# Fitting a nanobody to a DUF4926 protein

Our target was a DUF4926 domain-containing protein from Pseudomonadota. Its binding site lay mostly on beta strands and their adjoining loops, where hydrophobic side chains sat among charged ones.

Here is the target sequence: MDEYSKLEKYIVASDVSSVRDGIGVEVYSGKDMLLEIFRDDTKKVREVTLYKKELDLELVEQAIAIFKKEIPWEFQE

And here is the starting binder, a 115-residue nanobody: QLQLVESGGGLVQAGGSMRLSCAASRNIDDYIVGWHRQAPGKQRELVAKIYEDLTHDADSVKGRFTISRDNTKNTVYLQMNSLKVEDTAVYYCAANESYSKHAYWGQGTQVTVSS

The two are predicted to dock like this:
Amino acid sequence: MDEYSKLEKYIVASDVSSVRDGIGVEVYSGKDMLLEIFRDDTKKVREVTLYKKELDLELVEQAIAIFKKEIPWEFQE
Amino acid sequence: QLQLVESGGGLVQAGGSMRLSCAASRNIDDYIVGWHRQAPGKQRELVAKIYEDLTHDADSVKGRFTISRDNTKNTVYLQMNSLKVEDTAVYYCAANESYSKHAYWGQGTQVTVSS
Repeated sequence: MDEYSKLEKYIVASDVSSVRDGIGVEVYSGKDMLLEIFRDDTKKVREVTLYKKELDLELVEQAIAIFKKEIPWEFQE
Repeated sequence: QLQLVESGGGLVQAGGSMRLSCAASRNIDDYIVGWHRQAPGKQRELVAKIYEDLTHDADSVKGRFTISRDNTKNTVYLQMNSLKVEDTAVYYCAANESYSKHAYWGQGTQVTVSS
């Protein structure tokens, strides 16, 4: 059984801009980003950014699961 | 070492268009490549980024700017349409591998939008 069957495509992406430093998961449908879950090591927060007003609940659940699996939980310096 | 060189900046009137180029010294297929900008007195901000065929644009430029790449030339482009005075900034190209905290930065190219 595909444990992430609702996810069409996701990538792990670090961000090293002068404003935001960290790493997260970006979830796409086609070429459009649906949401991002980002561990912000500058602000010491884990933020979810939504690019759609409504998203499938199971898709969001699986995106969170992928984030926990792929991204070390603890904030880094 | 990866070297990035921006070009294509200059002076343009509001409402106009401009295309920036970021030429890489070697293959960048496995890099996240982004355009960033910094206006005087402001923090540097992401404008758009591309990885493979996936793109993301900042809200402030959505619908007006398009990021693209030509892998045969190791070059990433930023097509800027409907330019506003608020788009005036130095534009920087940056590239990093998806899991890497290390980014390579270009020297920047000035874009000035006059009213």

Every structure and binding outcome here was predicted by computer, and none came from an assay. Residues are numbered sequentially along each chain, without an antibody scheme. Each step was made on the best design so far, which I'll call the reference, and compared with it.

## CDR2 and the flanks of CDR3

The first step was Y51F, in CDR2, where the binder's Tyr51 rested against target Ile11. With Y51F in place, the target was predicted to be engaged about as well as by the reference, our starting design. Phenylalanine kept that contact, suggesting that the hydroxyl added little. Ties like this were not carried forward.

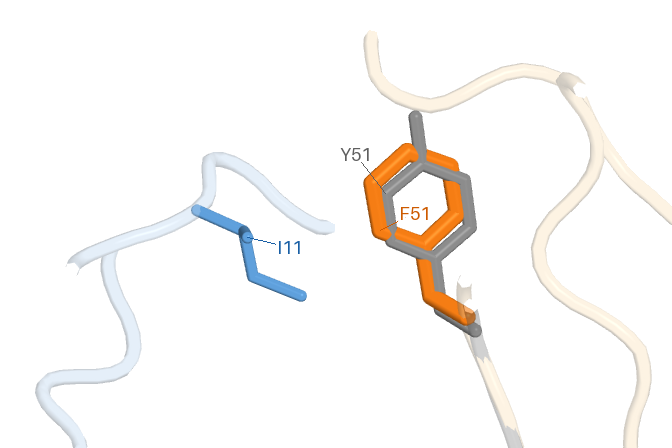
Y51F is shown beside target Ile11, with the old side chain gray, the new one orange and the target blue. Each close-up shows one of several predicted models, with close polar atoms joined by dashes; a bond that most other predictions lack is treated as absent in the text.

Next came E52W, replacing a glutamate that formed a salt bridge with target Lys9. Binding-wise, the variant was essentially unchanged in the prediction. Tryptophan lay against Lys9, while binder Asp53 gained contact with target Lys31, and binder Trp105 with target Val16. The added packing may have offset the lost charge pair.

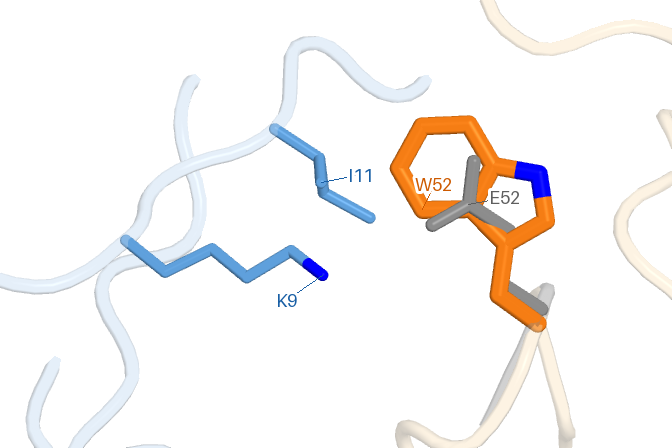
E52W appears with target Lys9 and Ile11.

Y51R, T55R and N96G then arrived together. The tyrosine had touched target Ile11, the threonine had grazed Tyr28 and Lys31, and the CDR3 asparagine had hydrogen-bonded to Ser14. Under these mutations, predicted binding was far worse. No reliable pose emerged, so contacts could not explain the loss, though a charge beside hydrophobic Ile11 was one possible cause.

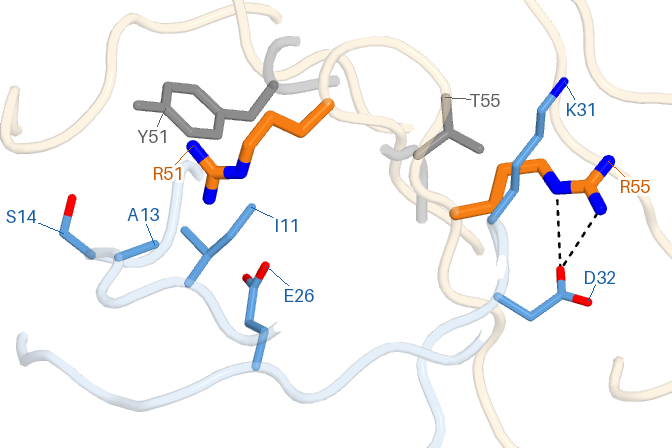
T55R and Y51R appear among target residues including Ile11, Glu26 and Lys31.

A103M lengthened a CDR3 alanine that sat against target Val16. With it in place, the modelled engagement roughly matched the reference. Methionine kept that contact, binder Lys101 reached target Val16 and formed a salt bridge with Asp21, and binder Asn96 bonded to the target's Ser14 backbone. The extra contacts brought no evident advantage.

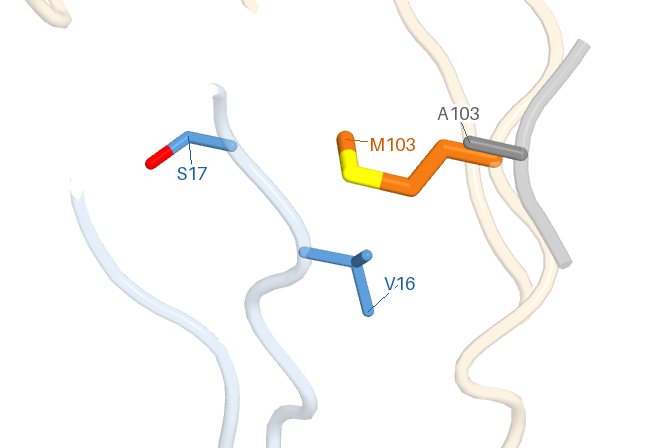
A103M is drawn with target Val16 and Ser17.

Back in CDR2, D53E extended an aspartate that only brushed target Lys31. Binding-wise, the variant was computed to be about the same. Glutamate also only brushed the lysine, so its extra reach apparently went unused.

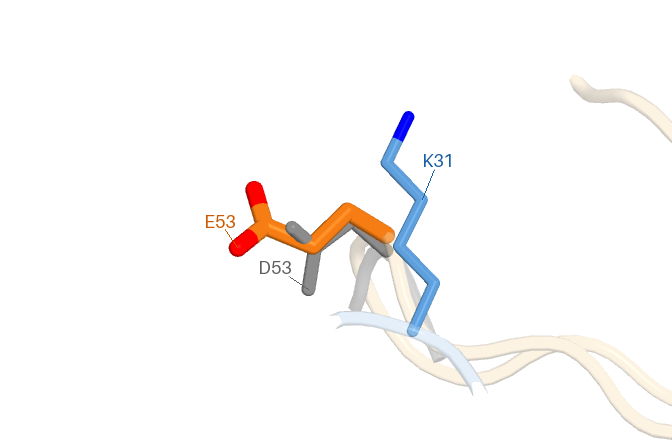
D53E sits beside target Lys31.

T55I replaced the threonine at the fringe of target Tyr28 and Lys31. Under T55I, predicted binding was largely unaffected. Isoleucine stayed just as peripheral, probably burying too little surface to matter.

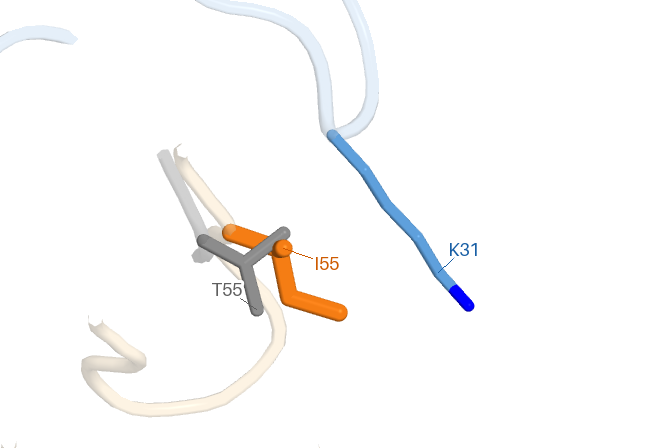
T55I is shown with target Lys31.

## CDR3 along the target strand

Y99F removed the hydroxyl from a binder tyrosine that leaned on target Val12. With Y99F in place, the target was expected to be held about as well as by the reference. The ring stayed on Val12, and its residue gained a backbone hydrogen bond to target Ser14 as binder Ser98 lost one. In this setting, the hydroxyl seemed dispensable.

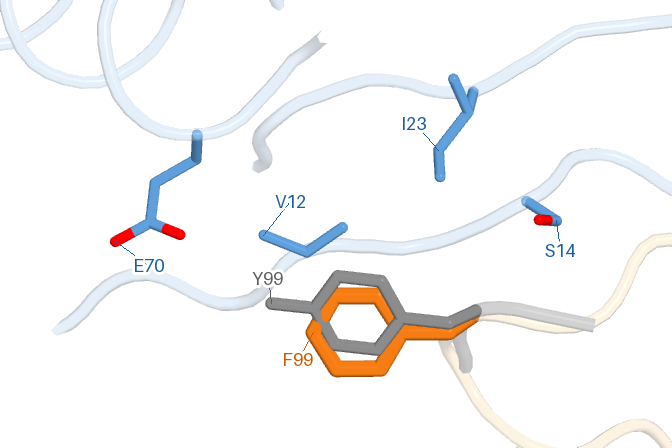
Y99F appears with target Val12, Ser14, Ile23 and Glu70.

The next step combined Y51E, S98H and S100Q. The tyrosine had covered target Ile11, and both serines had hydrogen-bonded to target Ser14 through their backbones. Binding-wise, this variant was predicted to be impaired. It could not be placed confidently on the target, and no single mutation could be blamed.

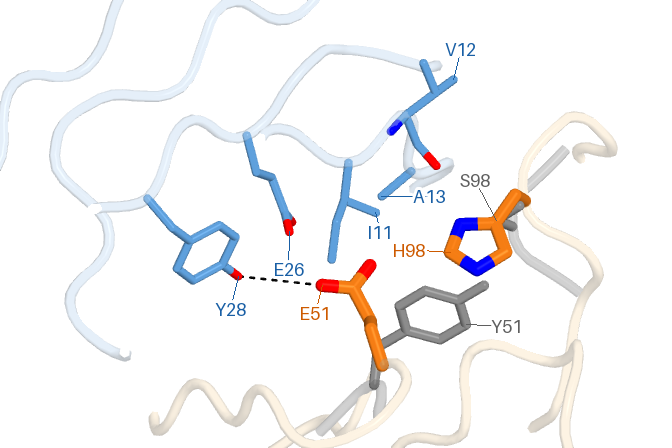
S98H and Y51E appear with target Ile11, Val12, Ala13, Glu26 and Tyr28.

S98F then came alone, at the serine whose backbone paired with that of target Ser14. Under S98F, computed binding was worse. Again there was no dependable pose to inspect, but a bulky, rigid ring may fit poorly where backbones approach so closely.

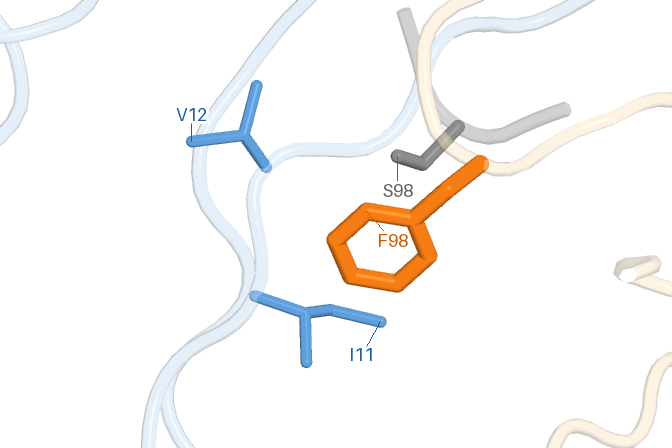
S98F is drawn beside target Ile11 and Val12.

Still on the starting design, S98Q came with K101R and A103Y. The serine had bonded to target Ser14, the alanine had touched Val16, and the lysine had only skimmed Val16 and a largely acidic patch including Asp21 and Asp41. With these mutations in place, the target was predicted to be engaged far better, and this variant became the reference.

Look at what each side chain did. Binder Gln98 lay against target Ile11 and hydrogen-bonded to the Val12 backbone. Binder Arg101 rested on target Ser14 and Gly22 and formed salt bridges with Asp21 and Asp41, despite the target's nearby Arg39. Binder Tyr103 covered target Ser14 and Val16, bonding to the serine's side chain and backbone.

Elsewhere, binder Tyr99 now paired backbones with target Val12 and reached Glu70, and binder Asp53 met target Lys31. Closer packing and hydrogen bonding along the strand plausibly explained the gain, but this step could not apportion the credit.

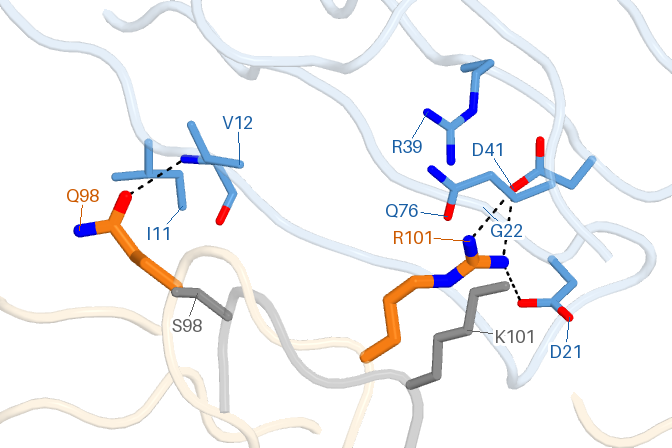
K101R and S98Q appear among target residues including Ile11, Val12, Asp21, Arg39 and Asp41.

Y99I replaced the tyrosine that now lay along target Val12 and hydrogen-bonded to Glu70. Binding-wise, the variant was severely impaired in the prediction. Isoleucine touched target Val12 and Ile23 but lost the backbone pairing and the Glu70 contact. Binder Gln98 also shifted its packing from target Ile11 to Val12, and binder Arg101 left target Ser14. New contacts elsewhere did not compensate, suggesting that the flat ring helped seat the whole loop.

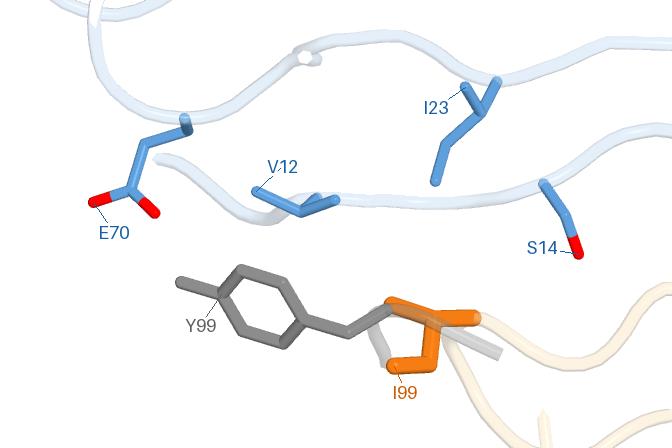
Y99I is shown with target Val12, Ser14, Ile23 and Glu70.

N96T exchanged the asparagine that hydrogen-bonded to target Ser14. Under N96T, predicted binding was better, and the mutation joined the reference. Threonine hardly reached Ser14, but binder Ile32 gained contact with target Ile11, and binder Thr55 paired backbones with target Lys31. With binder Tyr103 already bonded to that serine, a shorter neighbour may have let the nanobody settle more snugly.

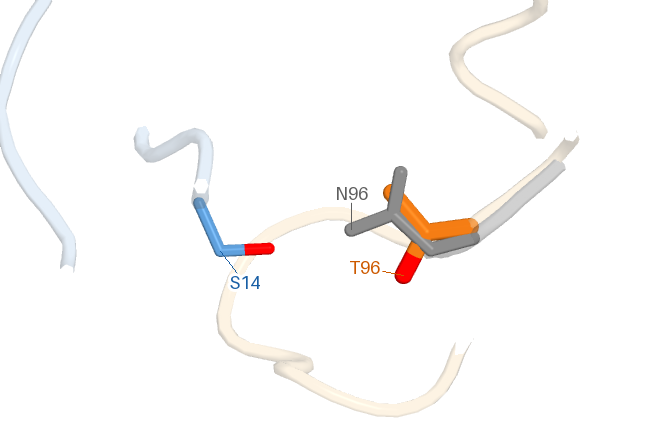
N96T sits beside target Ser14.

E97L changed a glutamate that had no lasting contact with the target. With E97L in place, modelled engagement was about equal to the reference. Leucine found no partner either, which probably explained the tolerance, although binder Ile32 lost touch with target Ile11.

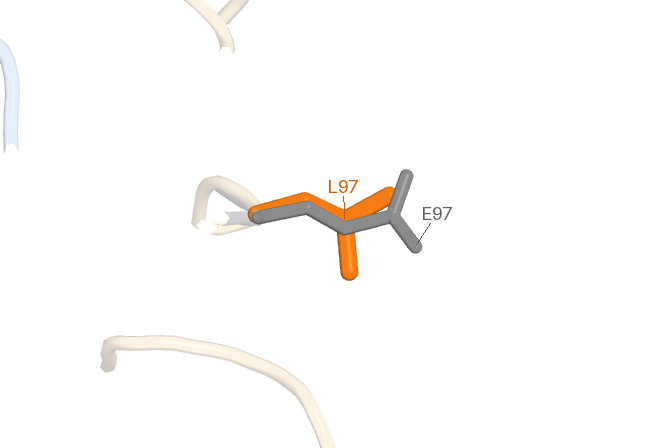
E97L is shown with no target residue close enough to draw.

Then came T96Q, Q98M and Y103L. The threonine had grazed target Ser14, the glutamine had engaged Ile11 and the Val12 backbone, and the tyrosine had held Ser14 and Val16. Binding-wise, the variant was computed to be greatly impaired. The methionine and leucine kept contact with target Ile11 and Val16 respectively, but the hydrogen bonds at both positions vanished, and binder Arg101 left target Gly22. Binder Gln96 bonded to target Ser14 without rescuing the design. Lost polar contacts or crowding at position 96 could have contributed.

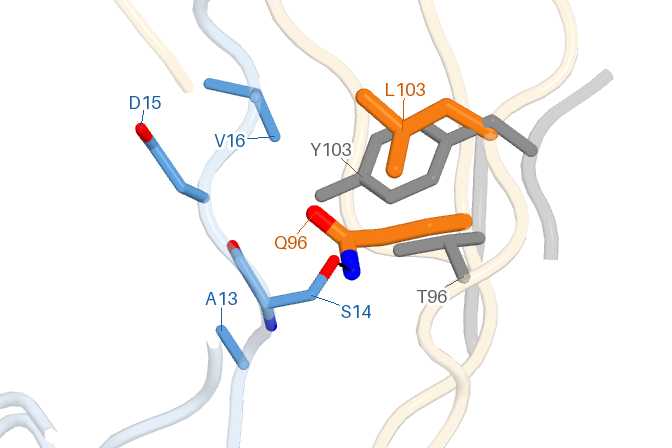
Y103L and T96Q appear with target Ala13, Ser14, Asp15 and Val16.

## The CDR2 edge and the acidic patches

D53Q, H56I and Y99E spanned both loops. The aspartate had brushed target Lys31, the histidine had rested on Met33 and the target's own Tyr51, and the binder's tyrosine had engaged target Val12 and Glu70. Under these mutations, predicted binding was worse. The glutamine met Lys31, while the isoleucine kept only Met33. The glutamate retained its hold on Val12 but put negative charge near Glu70. Binder Ile32 and Thr55 also lost their recently gained contacts. Repulsion and reduced packing were both plausible causes.

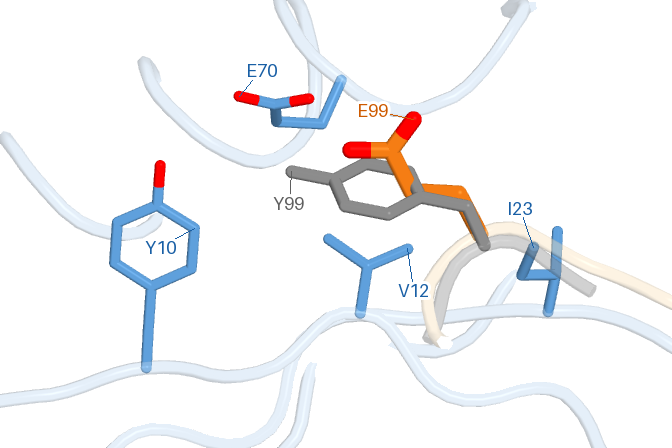
Y99E is drawn with target Tyr10, Val12, Ile23 and Glu70.

D53K, T55Q and R101V changed the aspartate near target Lys31, the threonine paired with that lysine's backbone, and the arginine bridging target Asp21 and Asp41. With these in place, the target was predicted to be engaged about as well as by the reference, which was retained. The new lysine remained peripheral, and the glutamine preserved the backbone bond. Valine gave up the salt bridges, while the binder's framework residues Gln43 and Arg44 gained hydrogen bonds to target Ser18. Either the bridges mattered less than they appeared to, or the other changes compensated.

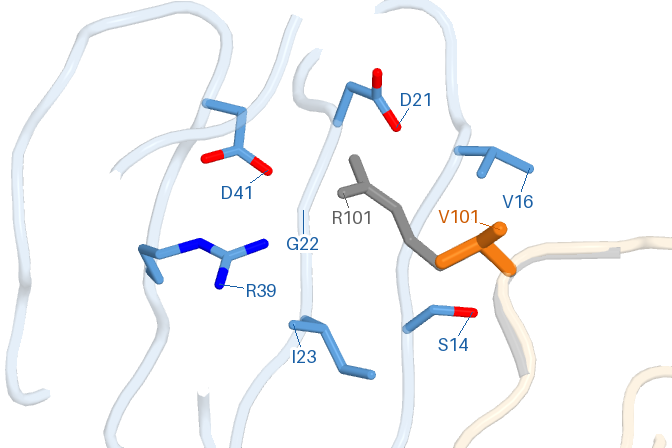
R101V appears among target residues including Ser14, Val16, Asp21 and Asp41.

## The interface as a whole

The best design overall carried N96T, S98Q, K101R and A103Y, and was predicted to bind far better than the start, with a confidently modelled interface.

Here is its sequence: QLQLVESGGGLVQAGGSMRLSCAASRNIDDYIVGWHRQAPGKQRELVAKIYEDLTHDADSVKGRFTISRDNTKNTVYLQMNSLKVEDTAVYYCAATEQYSRHYYWGQGTQVTVSS

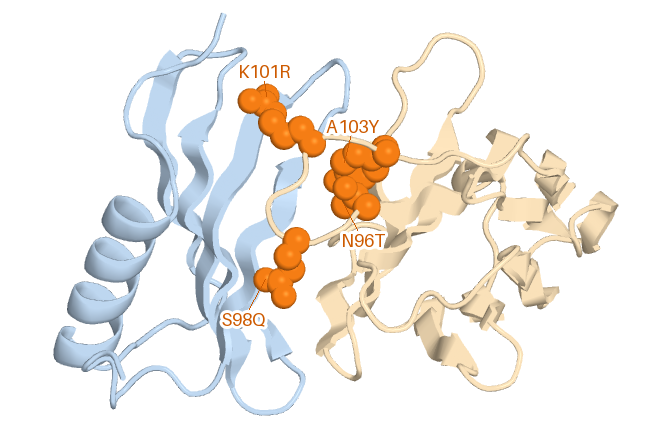
The final complex shows the target in pale blue and the binder in pale orange, with side chains changed from the start as orange spheres.

So what did this target want? The predictions favored a CDR3 laid along target Ile11 to Val16, combining packing with hydrogen bonds. On the binder, that meant glutamine at 98 and tyrosine at 103, which were favored as part of a group, an aromatic ring at 99, and a compact threonine at 96. Arginine at 101 suited the acidic patch but seemed replaceable.

In CDR2, the favored design kept binder Tyr51 on target Ile11, with binder Leu54 and His56 against target Tyr28 and Met33 respectively. Binder Lys49 paired with target Glu26, though neither it nor Leu54 was varied. Binder positions 52, 53, 55 and 97 tolerated the single mutations tried.

The predictions argued against phenylalanine at 98 and isoleucine at 99. More tentatively, since the evidence came from combined mutations, they also disfavored charge at binder position 51, an acid facing target Glu70, and purely hydrophobic replacements for the binder's Gln98 and Tyr103.